# Mutating a helical minibinder against MraZ

The target was the Bacillota transcriptional regulator MraZ: MAMYGEFTHRVDDKGRVVLPVSMREVLGDKFVIAKSVDSTLKILYLYTRKDWENIIESAARIAAKDRNKAVYVRLLSASGKDTELDSQNRVLIPIELRNYANLGKEAVLLGYNNRVEIWNKESYFSVIPDDSVISEEQAQEYADNVAAILEEIPLA

The starting binder had 65 residues: GLSAEERAARLKAKALRNHDLMFGAQGIETLAELRERYSEEEVQELKRQVRAVMRYVIRYEAAHQ

Structure prediction before any mutation:
């Protein structure tokens, strides 16, 4: 099942970030976190273990044909770490990975096909085009509409 | 009335609360309650609106920092 969507979440003092429900439904409770060694951008990736293993196998086949890619396959294989959600549906991002991706107090989580990408907020909006350009008036209207709806449900 | 800075601050507060309620620690429960009341298409539109406002707020702050 493909993942898509964009979410901005807080990163707490220990480096934990909540994983949106749509991403948890695909990734499950246990998955792999890895560095974006295939990019000049410093991003973290989340994959299911099955998809991660397939990615490594596919990359190895390609590297057998193209020596210039052997370094990327080696770096990719070394970057993956098993991780899991806690009881509050948060993933702990270790300090070395937070430093790699320059994560601050907020991160953008982007669903991209079979992976979640975790980005520095400023980097995301400086590099990835924002296709939801709205006016102040429209932003006020959307915020009021959602707030009114959320006030109607029993959790508020 | 309100200055542009005051409107932006109030919008940011509302945007963060909406985002936290829908996508934060209690987001599973919030989305479940929304799906009891609204179609999947409507829930996806609400999610889109929350994200659009958050992007607006973030861009506004980047432009005014």
């Amino acid at each position: 099942m493909a993942m898509y969507g964009e979410f901005t979440h807080r990163v707490d003092d220990k480096g934990r970030v909540v994983l949106p429900v749509s991403m948890r439904e695909v990734l499950g409770d246990k998955f792999v976190i890895a560095k974006s060694v295939d990019s000049t951008l410093k991003i973290l990736y989340l994959y299911t273990r099955k998809d991660w293993e397939n990615i490594i196998e596919s990359a190895a086949r390609i590297a057998a044909k193209d020596r210039n890619k052997a370094v990327y396959v080696r770096l990719l294989s070394a970057s993956g770490k098993d991780t899991e959600l806690d009881s509050q549906n948060r993933v702990l991002i270790p300090i070395e990975l937070r430093n790699y991706a320059n994560l601050g107090k907020e991160a953008v989580l982007l669903g991209y096909n079979n992976r979640v990408e975790i980005w520095n907020k400023e980097s995301y909006f400086s590099v990835i085009p924002d296709d939801s350009v709205i006016s102040e008036e429209q932003a006020q209207e959307y915020a009021d509409n959602v707030a009114a709806i959320l006030e109607e449900i029993p959790l508020a | 009335g309100l200055s542009a800075e005051e409107r932006a601050a109030r919008l940011k507060a509302k945007a963060l609360r909406n985002h936290d309620l829908m996508f934060g620690a209690q987001g599973i429960e919030t989305l479940a309650e929304l799906r009891e009341r609204y179609s999947e298409e409507e829930v996806q539109e609400l999610k889109r609106q929350v994200r659009a406002v958050m992007r607006y707020v973030i861009r506004y702050e980047a432009a005014h920092q």

The binder's three helices initially lay mainly along target residues Asp130 to Leu155, a stretch mixing hydrophobic and acidic side chains. All structures and binding effects here were computed, and none is an experimental finding.

Each variant carried two binder mutations and was compared with the current lead, initially the starting design. Mutations were carried forward only if predicted affinity rose.

## The starting interface and its margins

The first variant changed phenylalanine 23 to arginine and arginine 51 to lysine. Neither original residue touched the target consistently. Predicted affinity was far lower. No reliable pose emerged, and the starting contacts did not explain the loss.

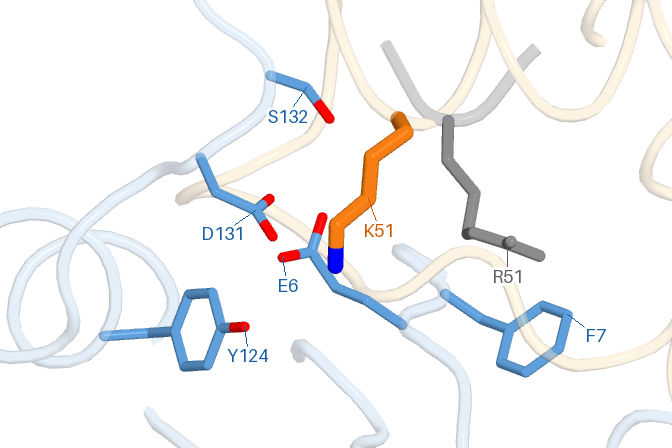
Arginine 51 to lysine is overlaid on the starting pose near target Glu6 and Tyr124, with the old side chain gray, the new one orange and target residues blue. The close-ups each come from a single predicted structure, whose polar contacts are dashed; the text counts only contacts that most of the models share.

Next came tyrosine 38 to arginine and glutamate 61 to isoleucine. Only the tyrosine had a steady partner, target Ile149. Computed binding went down sharply, leaving the pose uncertain. A charged side chain may have suited that hydrophobic neighbor poorly.

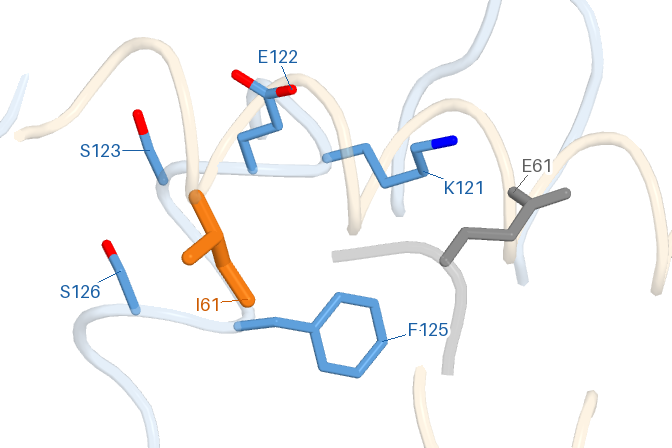
Glutamate 61 to isoleucine is overlaid near target Glu122 and Phe125.

Leucine 11 to serine was paired with tyrosine 56 to valine. The leucine had touched target Ala139 and Gln140, and the tyrosine target Ile134, Ser135, Glu136 and Ala139. The pair was predicted to diminish binding greatly. New contacts were unresolved, but both smaller residues probably covered less surface.

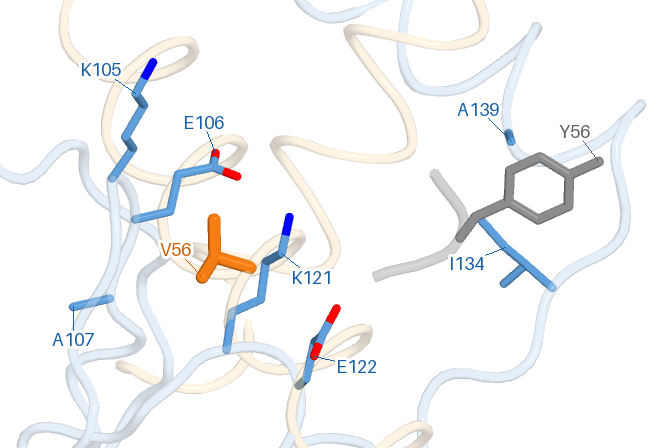
Tyrosine 56 to valine is overlaid near target Ile134 and Ala139.

Glycine 24 to methionine altered a loop residue without steady contacts, while valine 53 to tryptophan altered one resting against target Ala139 and Tyr142. Predicted affinity was much lower, with no dependable pose. Tryptophan may have been too bulky, or the loop may have needed glycine's flexibility.

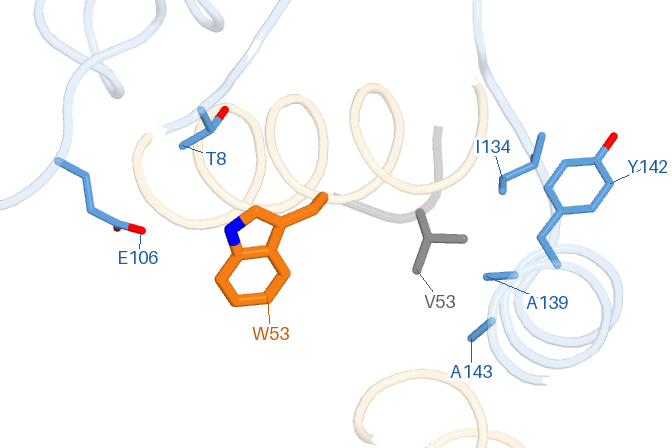
Valine 53 to tryptophan is overlaid near target Ala139, Tyr142 and Ala143.

Another variant combined methionine 22 to aspartate with arginine 37 to methionine. Binder Met22 had grazed target Val146 and Leu150, and binder Arg37 had leaned on target Ile153. Computed binding went down steeply, and the binder could not be placed reliably. Burying a carboxylate among hydrophobic residues was one plausible cost.

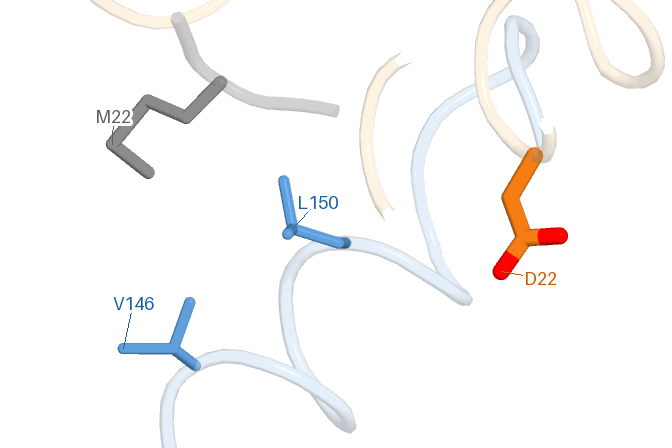
Methionine 22 to aspartate is overlaid beside target Val146 and Leu150.

Tyrosine 38 to aspartate and arginine 48 to leucine replaced, respectively, a contact with target Ile149 and a hydrogen bond to target Tyr142. Predicted affinity was far lower, and the pose unclear. Charge at position 38 may again have been unfavorable, and leucine's side chain could not supply the hydrogen bond.

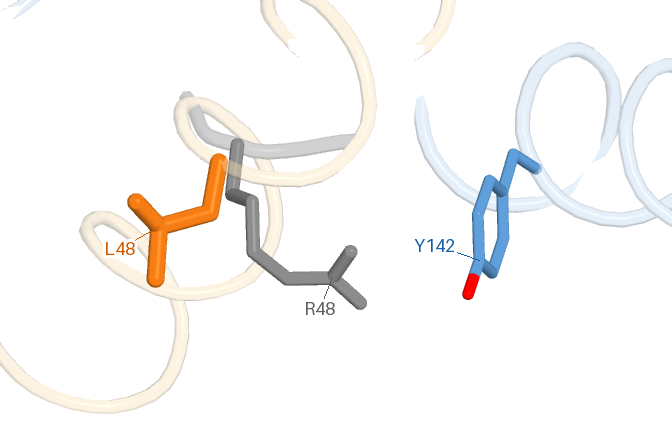
Arginine 48 to leucine is overlaid beside target Tyr142.

In helix 1, leucine 16 to phenylalanine and histidine 19 to aspartate changed residues lacking stable target partners. They were predicted to diminish binding severely. No trustworthy pose resulted, and the earlier contacts offered no explanation.

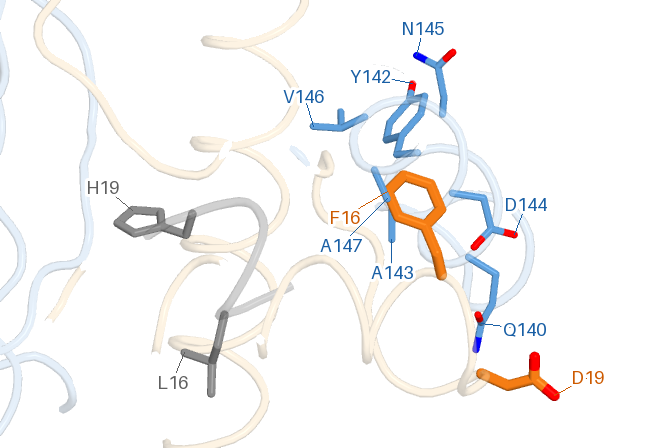
Leucine 16 to phenylalanine and histidine 19 to aspartate are overlaid near target Ala143 and Asp144.

Arginine 7 to asparagine came with glycine 24 to isoleucine. The arginine had formed a salt bridge with target Glu136, whereas the glycine had no regular partner. Computed binding went far down, without a clear pose. Losing the charge pair or stiffening the loop could have been responsible.

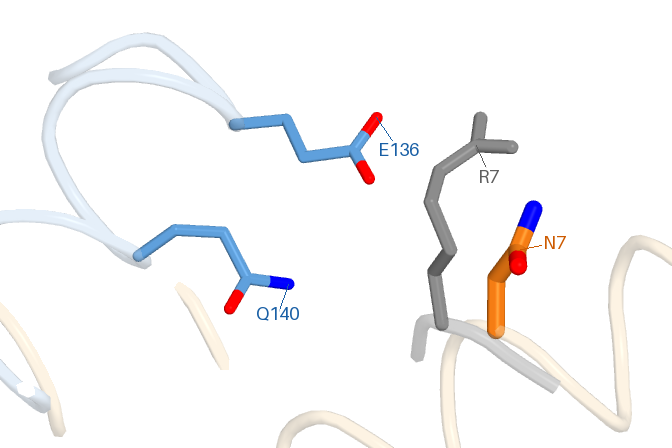
Arginine 7 to asparagine is overlaid near target Glu136 and Gln140.

## Around target Tyr142 and Val146

Asparagine 18 to aspartate accompanied isoleucine 28 to tyrosine. Only the asparagine had engaged the target, hydrogen bonding to its Ala143 backbone and touching its Val146, Ala147 and Leu150. Predicted affinity was much lower, and the geometry uncertain. Aspartate lacks asparagine's donor group, so that hydrogen bond was probably lost.

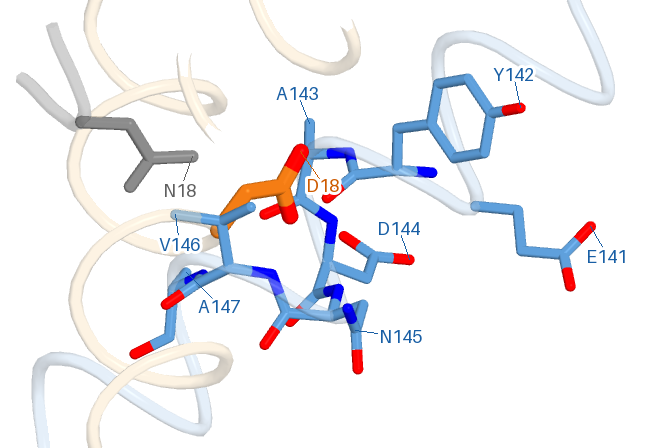
Asparagine 18 to aspartate is overlaid near target Ala143, Val146 and Ala147.

Valine 50 to threonine and alanine 52 to leucine changed helix 3 residues that had rested on target Val146 and Tyr142, respectively. The pair was predicted to boost binding, and this variant became the current lead. Binder Thr50 only brushed target Val146, while binder Leu52 lightly touched target Ile128, Ser132, Ile134 and Tyr142.

The pose also shifted. Binder Lys12 and Glu29 reached target Tyr4 and Lys69, respectively, and binder Asp20 formed a salt bridge with target Arg115. Binder Arg55 lost its salt bridge to target Glu6, and binder Tyr56 left target Ser135. The gain may have owed more to this broader footprint than to either new side chain's own contacts.

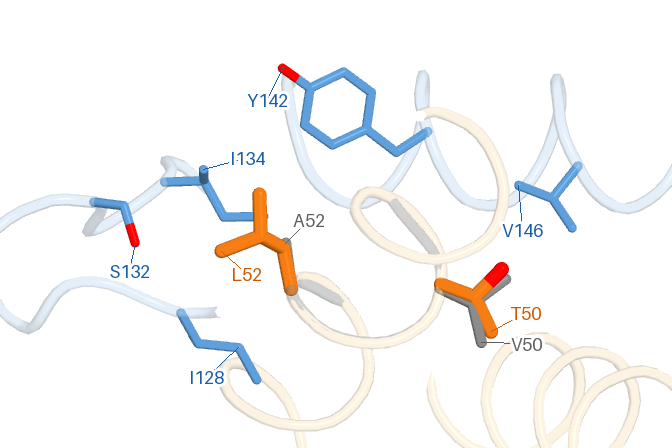
Valine 50 to threonine and alanine 52 to leucine appear near target Ile134, Tyr142 and Val146, with the old binder overlaid on the new pose.

## Hydrophobic contacts and neighboring charges

On this lead, leucine 21 to glutamine and leucine 46 to glutamate replaced residues lying against target Leu150 and Ile149, respectively. Computed binding went down sharply, with no reliable pose. Polar side chains likely matched this hydrophobic patch poorly.

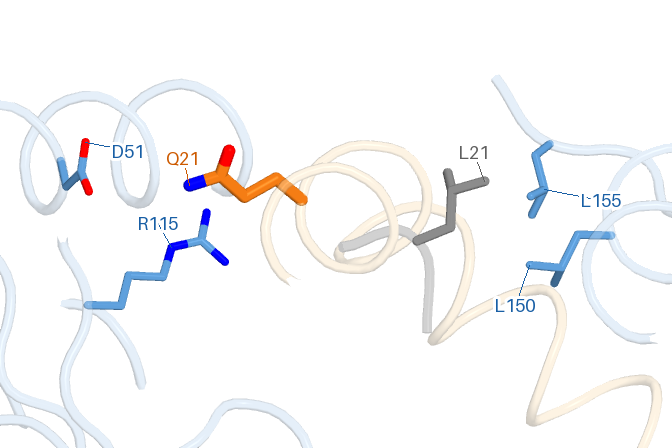
Leucine 21 to glutamine is overlaid on the lead's pose near target Leu150 and Leu155.

Glutamate 29 to tryptophan was joined by glutamate 61 to valine. The first glutamate had touched target Ile62 and formed a salt bridge with target Lys69, and the second had met target Tyr4. Predicted affinity was far lower. The pose was unresolved, though the lost charge pair or added bulk may have mattered.

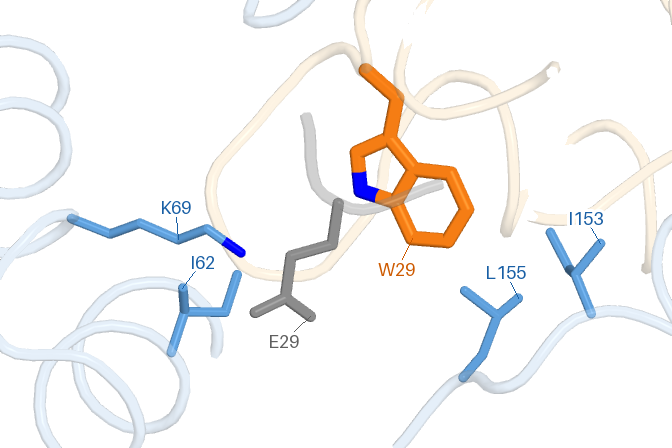
Glutamate 29 to tryptophan is overlaid near target Ile62 and Lys69.

Leucine 21 to tryptophan and valine 53 to phenylalanine followed. The leucine had contacted target Leu150, and the valine target Ala139, Tyr142 and Ala143. Together they were predicted to diminish binding greatly. No convincing pose formed, perhaps because aromatic rings crowded closely fitted helices.

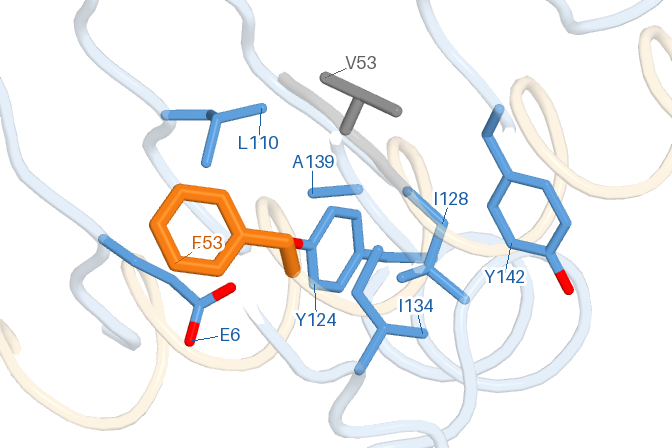
Valine 53 to phenylalanine is overlaid near target Ile134, Ala139 and Tyr142.

Leucine 11 to isoleucine altered the contact with target Ala139 and Gln140, and alanine 62 to isoleucine a glancing one with target Tyr4. Computed binding went down steeply, leaving new contacts unknown. Isoleucine branches close to the backbone, which may have disturbed either helix or its fit.

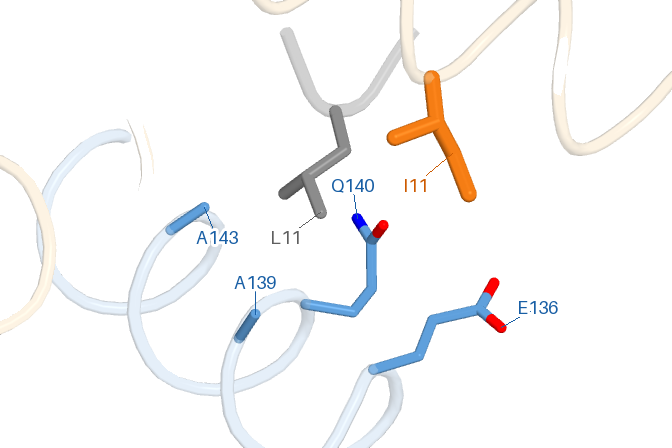
Leucine 11 to isoleucine is overlaid near target Ala139 and Gln140.

Arginine 51 to glutamine came with glutamate 61 to threonine. In the shifted pose, the arginine had formed a salt bridge with target Glu117 and lain against target Trp119 and Ile128, while the glutamate touched target Tyr4. Predicted affinity was much lower, and placement uncertain. Shorter, neutral glutamine probably could not replace arginine's reach and charge.

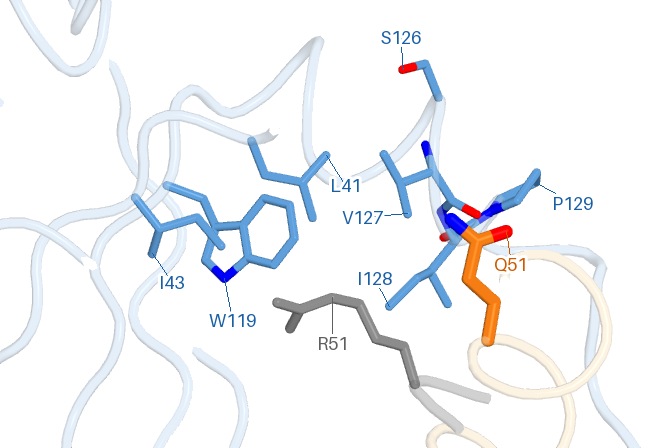
Arginine 51 to glutamine is overlaid near target Trp119 and Ile128.

## Binder helix 2

Glutamine 26 to glutamate was combined with glutamate 36 to glutamine. Binder Gln26 had touched target Ile62, while binder Glu36 had no lasting contact. Computed binding went up, and both mutations entered the current lead. Binder Glu26 formed a salt bridge with target Arg61, binder Gln36 remained unengaged, and binder Glu29 stopped packing against target Lys69. The new charge pair was the likeliest explanation, although neither mutation was tested alone.

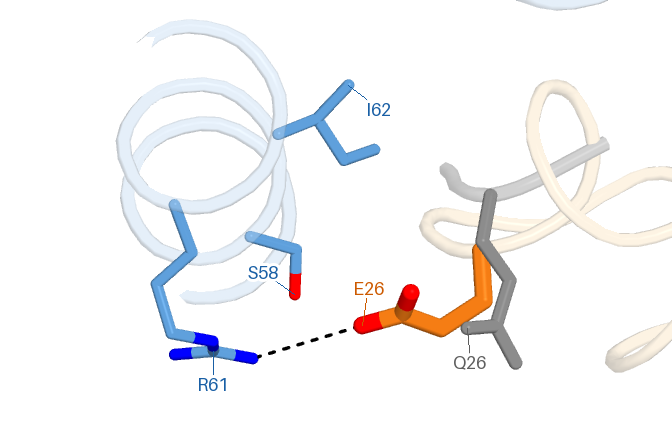
Glutamine 26 to glutamate is shown with target Ser58, Arg61 and Ile62.

## The target's strands and nearby loop

Glutamine 49 to tyrosine accompanied isoleucine 58 to asparagine. The glutamine had touched target Tyr142 and hydrogen bonded to target Asn145, and the isoleucine had nestled among target Tyr4, Gly5, Leu110 and Tyr112. Predicted affinity was lower. Binder Tyr49 kept only target Tyr142, and binder Asn58 only target Gly5. Elsewhere, binder His19 gained hydrogen bonding to target Arg115, but binder Arg59 lost its salt bridge to target Glu6. Lost hydrophobic packing and polar contacts apparently outweighed the gains.

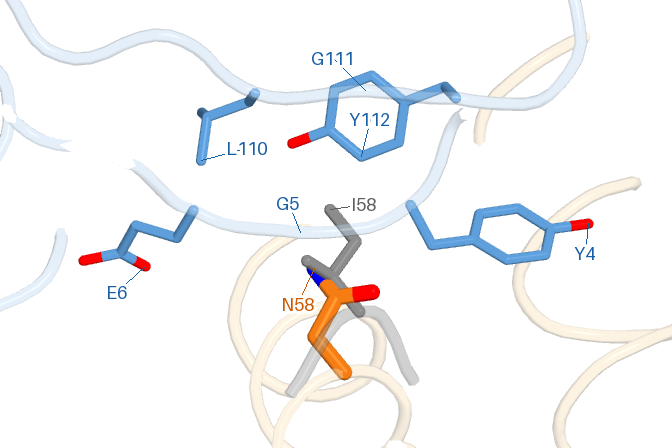
Isoleucine 58 to asparagine is shown with target Tyr4, Gly5, Leu110 and Tyr112.

Threonine 30 to valine was paired with a reversion, leucine 52 to alanine. The threonine had skimmed target Leu150 and Ile153, and the leucine had rested on target Ile134. Computed binding went down. Binder Val30 grazed target Leu150 and Leu155, and binder Ala52 returned to target Tyr142. Binder Arg55 traded its hydrogen bond with the target's Ser132 backbone for target Glu6 and Tyr124. This suggested, without isolating the effect, that leucine helped seat helix 3 against the loop.

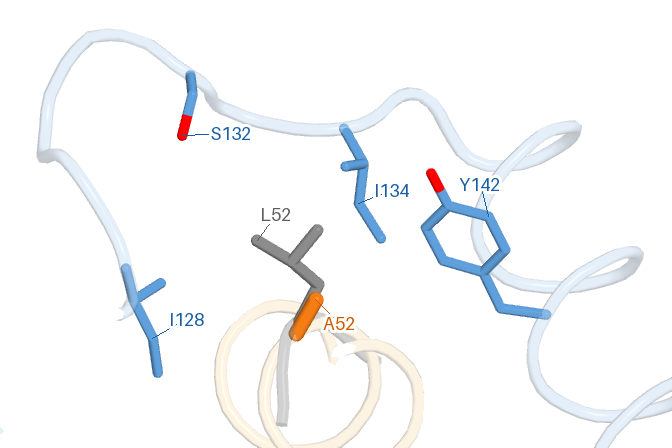
Leucine 52 to alanine is shown with target Ile128, Ser132, Ile134 and Tyr142.

Histidine 19 to asparagine and glutamine 65 to glutamate changed, respectively, a contact with target Tyr112 and a hydrogen bond to the target's Tyr4 backbone. They were predicted to diminish binding. Binder Asn19 kept the contact and added a hydrogen bond to target Tyr112, but binder Glu65 had no steady partner. Losing the terminal glutamine's hydrogen bond may have cost more than asparagine gained.

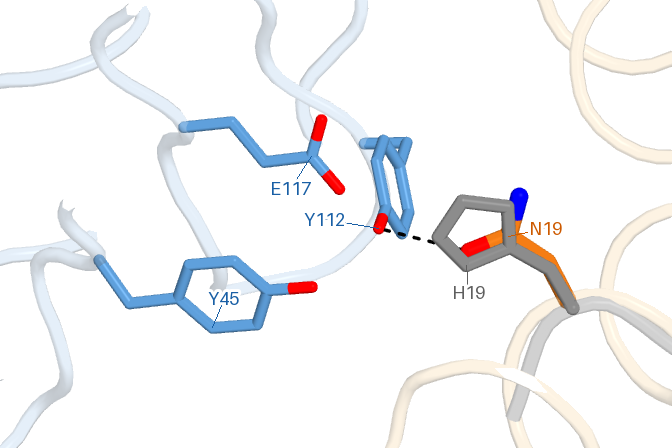
Histidine 19 to asparagine is shown with target Tyr45, Tyr112 and Glu117.

## The whole interface

The best design carried glutamine 26 to glutamate, glutamate 36 to glutamine, valine 50 to threonine and alanine 52 to leucine. Its predicted affinity was far higher than the starting binder's, and its interface was modelled with confidence.

Its sequence was: GLSAEERAARLKAKALRNHDLMFGAEGIETLAELRQRYSEEEVQELKRQTRLVMRYVIRYEAAHQ

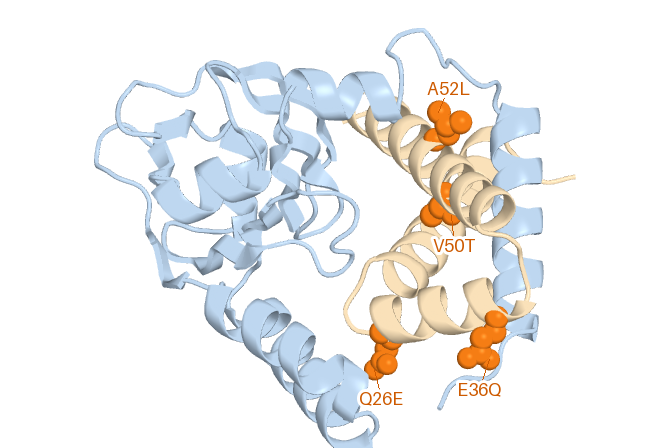
The final complex shows the target in pale blue, the binder in pale orange and the mutated side chains as orange spheres.

Because mutations came in pairs, preferences at single positions remained inferences. Along target Ala139 to Leu150, the predictions favored aliphatic binder residues Leu11, Leu21, Leu46 and Val53, flanked by aromatic Tyr38 and Tyr56, with the amides of binder Asn18 and Gln49 supplying hydrogen bonds. They also favored binder Thr50 together with Leu52, and hydrophobic binder Ile58 against the target's strands.

Around this packing, the favored design paired binder Arg7, Lys14 and Arg51 with target Glu136, Asp144 and Glu117, and binder Asp20 and Glu26 with target Arg115 and Arg61. The predictions argued against putting charges on hydrophobic patches, fitting large aromatics at binder positions 21 and 53, replacing binder Gly24 with bulky residues, or turning the backbone-binding amides of binder Asn18 and Gln65 into acids.